Antibody variants against Sphingopyxis DnaA

The target was the chromosomal replication initiator DnaA from Sphingopyxis, possibly a single domain of it.

Target sequence: MTASPLDPRQLARDADAPLAVVRFLFAAAEDDPTLVRLIRGGALDQETVKLRRAIILVSKLHAYASLPQIGRALNRDHSSIQRSLNEAIQMLVEDASFRALCRQIVQTCARFRSAA

Starting Fv, with heavy chain (HC) and light chain (LC) each numbered sequentially: VH: EVQLQESGPSLVKPSQTLSLTCSVTGDSISYLHWSWIRKFPGNKLEYMGYIDDEGDAHYHPSLKSRISITRDTSKNQHYLQLSSVTTEDTATYYCANVAGDYWGEGTLVTVSA VL: DIVLTQSPATLSVTPGDSVSLSCRASQSIDQYLHWYQQKSHESPRLLIKYAMVRESGIPSRFSGSGSGTDFTLSINSVETEDFGMYFCQQVLNQNPTFGGGTKLEIK

Here is the predicted structure of the unmutated complex.
């Protein structure tokens, strides 16, 4: 097992953000610190934008996080988070792969143990 | 597949503490948020509170003085305690995840002398 | 608390009818509203999240609309398995609340 060079608890403290949101960020990034930095940075490619939207959606749905809280975790202002959430809700309607991505982020964070 | 199951006594006397357990399988409670909800006679639902991924509980203000939600991550369980119960606390008690897509089967608790 | 008022309290219909159930919030909750169904002797089942997004496995005859304070759950061509209680829930903040419910019953 390879340890992540970034610590989710330290990032949550540094950003003044809920740990749950930061854990979703790390799950989406598969613990890759380069991808964590891209997601929190200005990258506008389609795949990074899709990851941001998924993190925002699952943080709202599964953690009741406020838009300012999510913004601090993703280094974005709350109006940018609101726009991305609206887009994410639309993607839930239209895009099966986005629904699967959201489900996978939650499952990865929870580290499921099957009873079967 | 996530499964939730409530357990505890079905009958509690007034002034006592109601104690229930939610057992979760297929998911670790350490990383997600878990709720208690109750349904009164007459089909009214009340959100009681939840425990977050850091183990901190958040309660409905009307219950704050007599509710406790805790967890034991080694057993993958979370718990509800409601003190000083009256007959008005008679309800079916559910545990669920915060997103609302997984619910336990519910357990009826009757508060009666 | 944010109060959700559901109307009507009871809706009596014949299978095949199309119906609309209303949920009104005491203040704007944007689109942060979920709809649940609860049949007799069952746990609540999530139908619609964020006012308009059907949960996986929910039939297309169910749809949701609205934002702000006024929300609607629509059922096109009610089937016999649809009878039961319907609840809205606001999820704007860390104190979510439920509406009082609408009972959908056979006429």
């Amino acid at each position: 097992m390879t340890a992540s060079p970034l610590d989710p608890r330290q990032l949550a403290r540094d950003a003044d953000a809920p740990l749950a949101v930061v854990r979703f960020l790390f799950a989406a990034a598969e613990d890759d610190p380069t991808l964590v930095r891209l997601i929190r940075g200005g990258a506008l490619d389609q795949e990074t934008v899709k990851l941001r939207r998924a993190i925002i959606l699952v943080s709202k749905l599964h953690a009741y996080a406020s838009l300012p809280q999510i913004g601090r975790a993703l280094n974005r202002d709350h109006s940018s988070i609101q726009r991305s959430l609206n887009e994410a809700i639309q993607m839930l309607v239209e895009d099966a792969s986005f629904r699967a991505l959201c489900r996978q982020i939650v499952q990865t964070c929870a580290r499921f143990r099957s009873a079967a | 597949e996530v499964q939730l199951q409530e357990s505890g006594p079905s009958l509690v006397k007034p002034s006592q503490t109601l104690s229930l357990t939610c057992s979760v399988t297929g998911d670790s409670i350490s990383y997600l948020h878990w709720s208690w909800i109750r349904k009164f006679p007459g089909n009214k639902l009340e959100y009681m509170g939840y425990i977050d991924d850091e183990g901190d509980a958040h309660y409905h203000p009307s219950l704050k003085s007599r509710i406790s939600i805790t967890r034991d991550t080694s057993k993958n369980q979370h718990y509800l305690q409601l003190s000083s119960v009256t007959t008005e606390d008679t309800a079916t008690y559910y545990c669920a995840n915060v997103a609302g897509d997984y619910w336990g089967e519910g357990t009826l608790v009757t508060v009666s002398a | 608390d944010i109060v959700l008022t559901q109307s009507p309290a009871t809706l009596s219909v014949t299978p095949g009818d199309s119906v609309s159930l209303s949920c009104r919030a005491s203040q704007s909750i944007d689109q942060y509203l979920h709809w649940y169904q609860q049949k007799s002797h069952e746990s609540p089942r999530l139908l619609i999240k964020y006012a308009m997004v059907r949960e996986s496995g929910i039939p297309s005859r169910f749809s949701g609309s609205g934002s702000g304070t006024d929300f609607t759950l629509s059922i096109n061509s009610v089937e016999t398995e649809d009878f039961g209680m319907y609840f809205c829930q606001q999820v704007l903040n860390q104190n979510p609340t439920f509406g009082g419910g609408t009972k959908l019953e056979i006429k």

Every structure here, and every verdict on binding, came from computation rather than from measurement.

The first variant changed Y to Q at HC position 31, in CDR-H1, and gave a large predicted loss. The tyrosine had lain against target R23, C109 and A110. With glutamine the complex could not be modelled reliably, so there were no new contacts to read, but a flexible amide was probably a poor substitute for a broad ring.

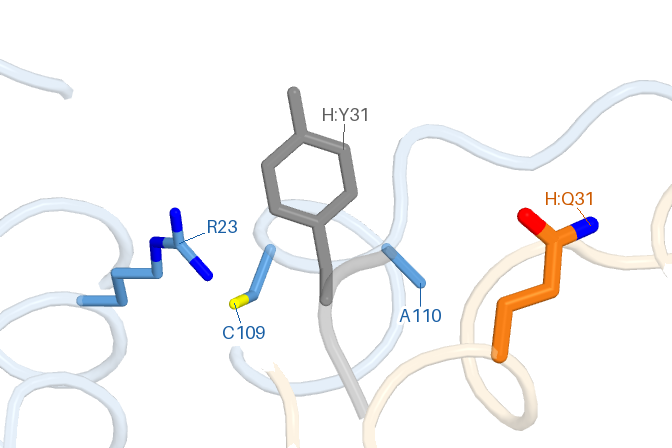
Y to Q at HC 31, laid onto the earlier pose near target R23, C109 and A110, with the old side chain gray, the new one orange and the target blue. These views use one predicted model apiece and draw its polar contacts as dashes; some don't hold up in repeat predictions, and the text doesn't count them.

Y to D at LC position 50, in CDR-L2, also brought a large predicted loss against the starting design. This tyrosine had contacted target L57, K60, L61 and I89 and hydrogen bonded to the L61 backbone. The variant had no trustworthy pose. A carboxylate would plausibly be costly to bury among these mostly aliphatic side chains, even with a lysine nearby.

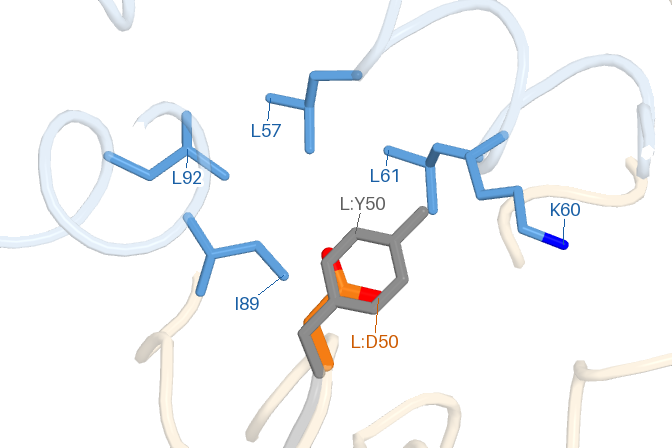
Y to D at LC 50, laid onto the earlier pose, with target L57, K60, L61, I89 and L92.

Y to T at the same LC position 50 produced a large predicted gain and became the running best. Threonine kept target L61 and I89 but gave up L57, K60 and the hydrogen bond. Nearby, LC M52 picked up target V93, while HC A99 left L61. A compact, uncharged side chain may have let CDR-L2 settle more comfortably against the target's helices.

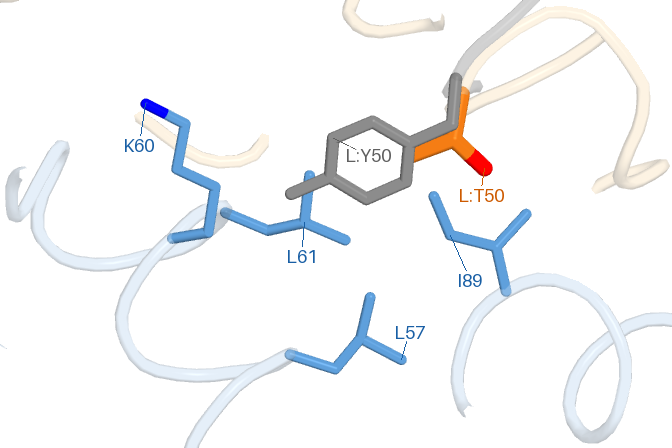
Y to T at LC 50, with target L57, K60, L61 and I89.

On that background, V to A at HC position 98, in CDR-H3, was a predicted loss. Alanine retained valine's contacts with target H62 and Y64, including the backbone hydrogen bond to Y64. Farther off, HC Y31 lost touch with target R113. The local contacts did not explain the result.

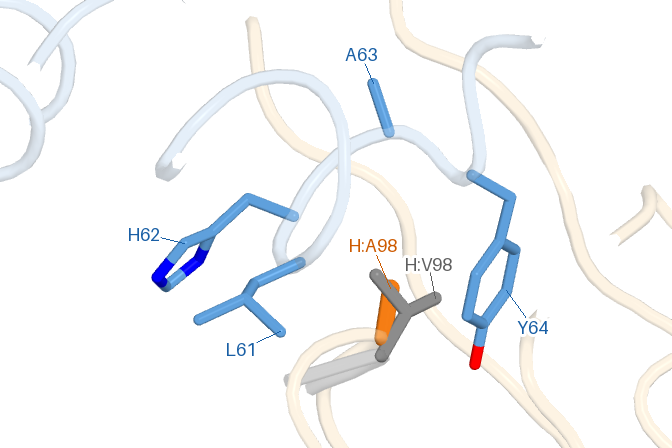
V to A at HC 98, with target L61, H62, A63 and Y64.

Y to Q at HC position 31 was then tried on the running best, and the predicted loss was again large. Where tyrosine had met target R23, C109 and R113, glutamine only grazed A110. HC D27 came away from A110, and HC L32 from both V106 and A110, suggesting that the ring helped seat the whole loop.

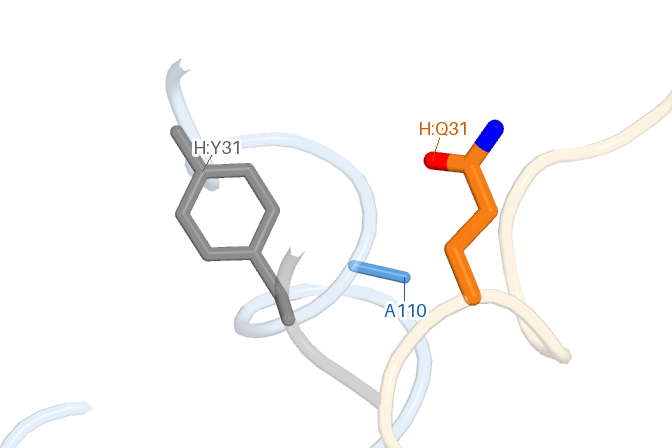
Y to Q at HC 31, with the old binder laid onto the new pose and target A110 drawn.

The next variant combined L to F at HC position 32 with V to L at LC position 53, for a large predicted loss. The HC leucine had occupied a hydrophobic patch of target F24, V106 and A110, and the LC valine had rested on target L92. No dependable pose emerged. Both edits added bulk, so crowding was possible, but neither could be singled out.

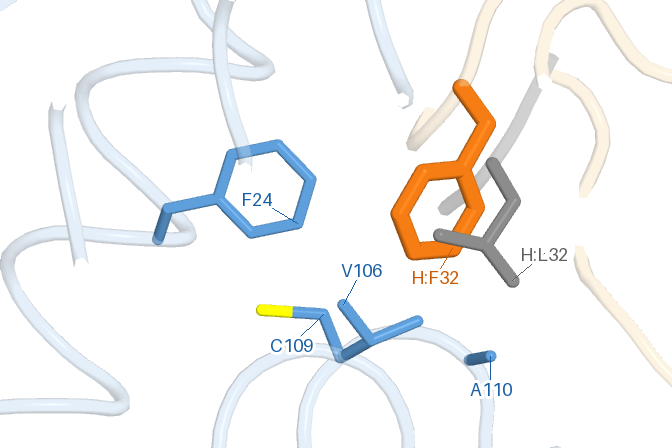
L to F at HC 32, with target F24, V106, C109 and A110.

A predicted loss followed S to I at HC position 28. Either side chain only brushed target A110, so the extra hydrophobic surface found little to cover. Meanwhile HC D27 lost target A110, HC Y31 lost R113 and HC L32 lost F24, as though the branched residue had nudged CDR-H1 out of place.

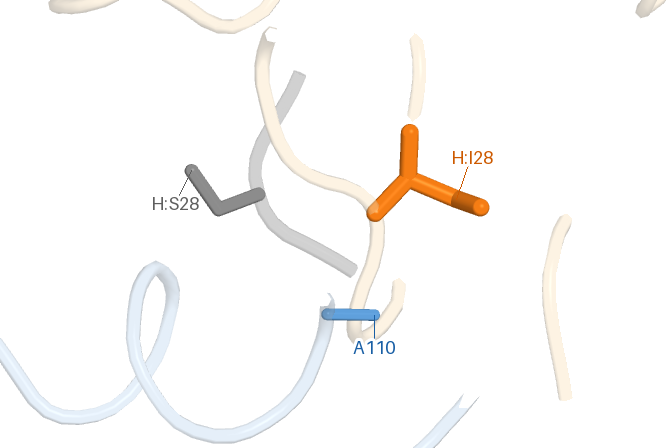
S to I at HC 28, with target A110.

Y to I at HC position 31, together with D to Q at HC position 53 in CDR-H2, gave a large predicted loss. Isoleucine made a backbone hydrogen bond to target R113 but none of the ring's packing. The aspartate had formed a salt bridge with target R23 and both packed against A20 and hydrogen bonded to its backbone, whereas glutamine made only glancing contacts.

CDR-H1 also rearranged: HC I29 reached target Q107, HC L32 added C109 and a backbone hydrogen bond to R113, and HC D27 left A110. These new contacts apparently could not make up for removing the ring and the charge that had both engaged R23, though the cost of each edit was unknown.

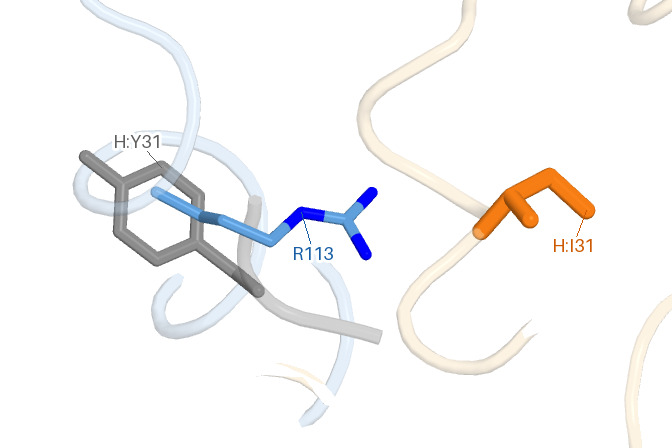
Y to I at HC 31, with the old binder laid onto the new pose and target R113 drawn.

Pairing Y to L at HC position 50 with V to I at LC position 53 likewise led to a large predicted loss. The HC tyrosine had packed against target Y64, and the LC valine against target L92. The variant could not be placed with confidence. Either the missing aromatic contact or the larger LC side chain might have been responsible.

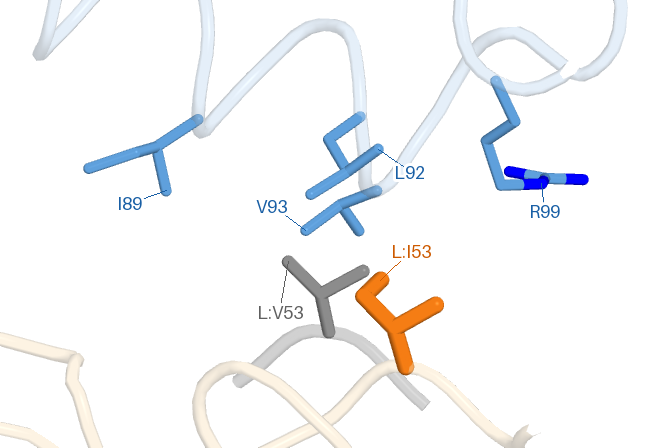
V to I at LC 53, with target I89, L92, V93 and R99.

V to M at LC position 91, in CDR-L3, came out as a predicted loss. Valine had touched only target Y64. Methionine kept that contact, reached K60 and L61, and made a backbone hydrogen bond to K60. The added contacts did not account for the outcome, although fitting a long, flexible side chain there may have carried a cost.

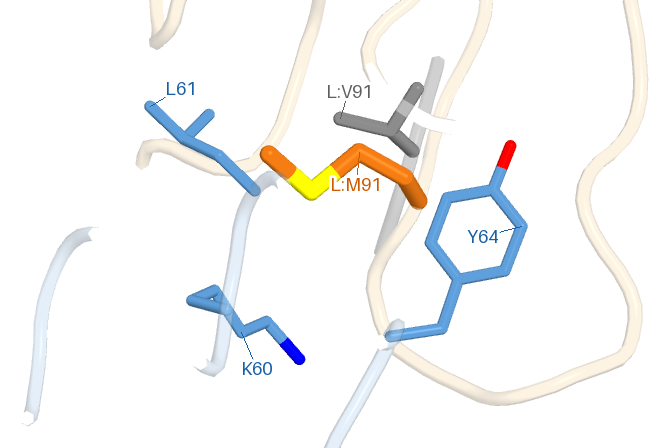
V to M at LC 91, with target K60, L61 and Y64.

D to N at HC position 27 with M to K at LC position 52 yielded a predicted gain, and both edits entered the running best. The HC asparagine sat on target A110 as aspartate had. The LC lysine kept methionine's contact with target V93, added I89 and hydrogen bonded to Q90. Lysine's aliphatic stem and charged tip suited a helix face with hydrophobic and polar residues side by side, but neither edit was tested alone.

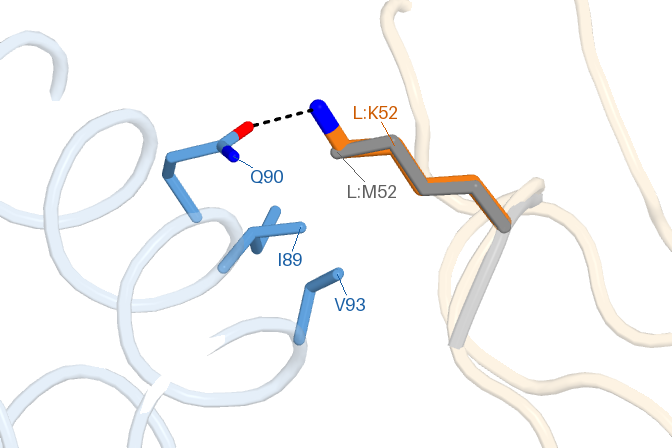
M to K at LC 52, with target I89, Q90 and V93.

T to S at LC position 50, made alongside N to Y at LC position 93, resulted in a large predicted loss. Without threonine's methyl group, serine held target I89 but not L61. The new tyrosine packed against target S66, where asparagine had only skimmed Y64, and HC V98 lost its backbone hydrogen bond to Y64. Thinner packing or a disturbance around Y64 could each have contributed.

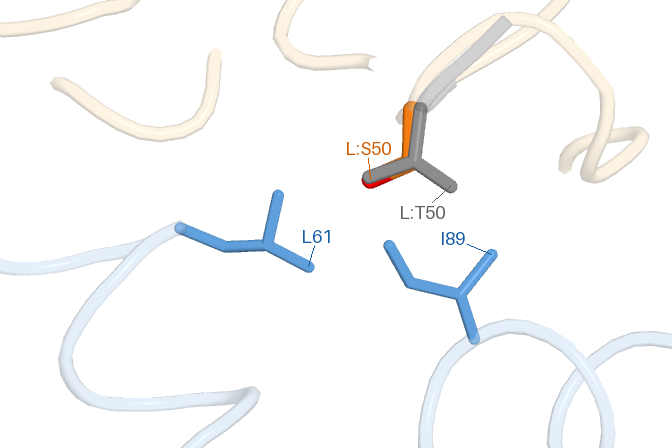
T to S at LC 50, with target L61 and I89.

D to N at LC position 30, in CDR-L1, left predicted binding essentially unchanged and was not kept. Aspartate had been at the fringe of target Q82, and asparagine was similarly marginal to Q82 and N86. The charge seemed to matter little at so loose a contact.

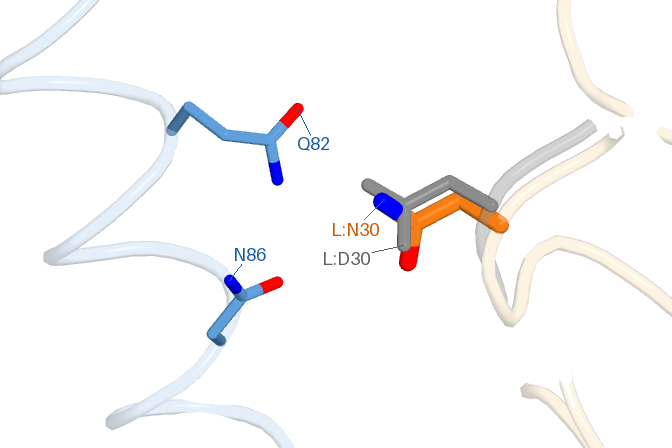
D to N at LC 30, with target Q82 and N86.

V to T at LC position 53 also made no appreciable predicted difference, so the running best stood. Threonine, similar in shape to valine, stayed on target L92 but lost V93. LC K52 gave up I89 and its hydrogen bond to Q90, while HC S30 gained a backbone hydrogen bond to target R23. These shifts may have offset one another.

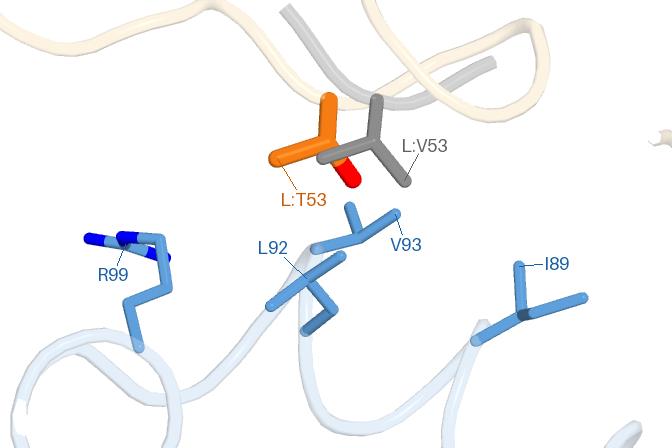
V to T at LC 53, with target I89, L92, V93 and R99.

V to A at HC position 98, repeated now that HC N27 and LC K52 were present, was a predicted gain and became the running best. Once more alanine preserved the packing on target H62 and Y64 and the backbone hydrogen bond to Y64, while LC T50 slipped off target L61. Nothing in these contacts explained the reversal, so the edit's value appeared to depend on its background.

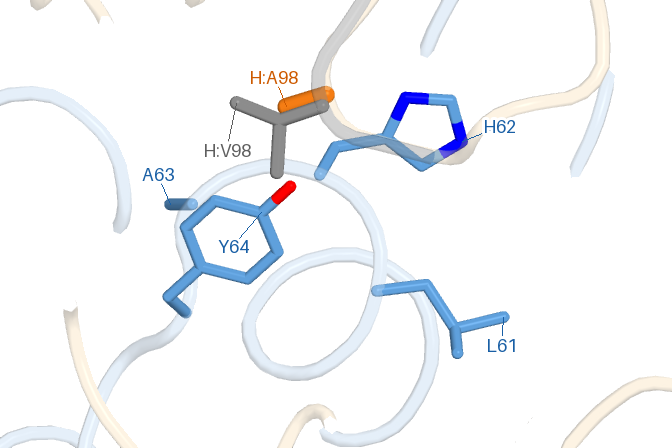
V to A at HC 98, with target L61, H62, A63 and Y64.

D to N at LC position 30, combined with Y to L at LC position 32, gave a predicted gain, and both were kept. Asparagine now hydrogen bonded to target Q82, and leucine covered K60 and L85 as tyrosine had. Elsewhere, HC Y31 added a hydrogen bond to target R113, LC T50 regained L61 and LC K52 packed against V93. The smaller leucine may have allowed a closer approach. Asparagine alone had been neutral, but on an earlier background, so the credit could not be assigned cleanly.

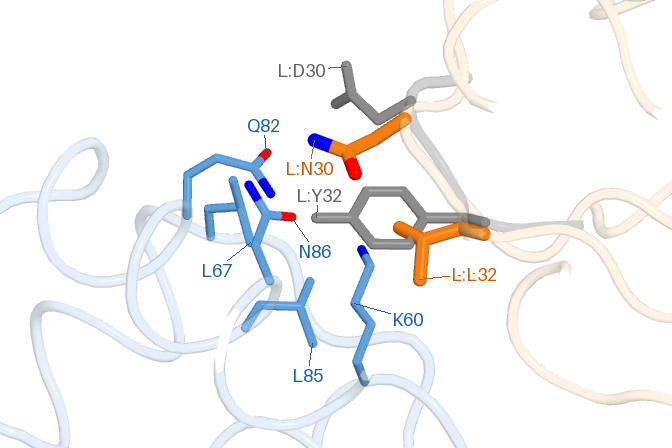
Y to L at LC 32 and D to N at LC 30, with target K60, L67, Q82, L85 and N86.

That variant was the best overall, a large predicted gain over the start with a confidently modelled interface. It carried N27 and A98 in the HC, and N30, L32, T50 and K52 in the LC.

Final sequence: VH: EVQLQESGPSLVKPSQTLSLTCSVTGNSISYLHWSWIRKFPGNKLEYMGYIDDEGDAHYHPSLKSRISITRDTSKNQHYLQLSSVTTEDTATYYCANAAGDYWGEGTLVTVSA VL: DIVLTQSPATLSVTPGDSVSLSCRASQSINQLLHWYQQKSHESPRLLIKTAKVRESGIPSRFSGSGSGTDFTLSINSVETEDFGMYFCQQVLNQNPTFGGGTKLEIK

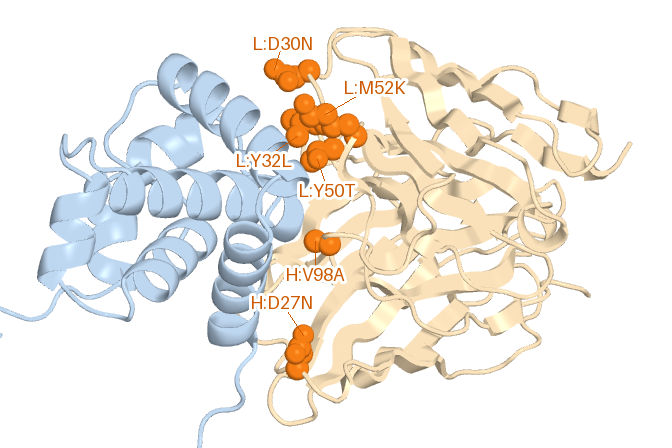
The final complex, with the target pale blue, the binder pale orange and side chains that differ from the start as orange spheres.

On the HC, the predictions favored tyrosine at 31 against target R23, C109 and R113, with a small serine at 28. The best design also retained HC L32 on target F24, V106 and A110, and the acidic HC D53 and E54 opposite target R23 and R9, although none of these was tested alone. Target Y64 was surrounded by HC Y50, HC A98, LC V91 and LC P96, with the alanine favored only in the later background.

On the LC, the predictions favored compact side chains on the target's hydrophobic helix faces: threonine at 50 against L61 and I89, and valine or threonine at 53 against L92. As parts of paired edits, they also favored LC L32 on target K60 and L85, LC K52 reaching Q90 and LC N30 reaching Q82. They argued against losing the ring at HC 31, placing an acid at LC 50 or adding bulk at HC 28 or LC 91, and less certainly against enlarging HC 32 or LC 53.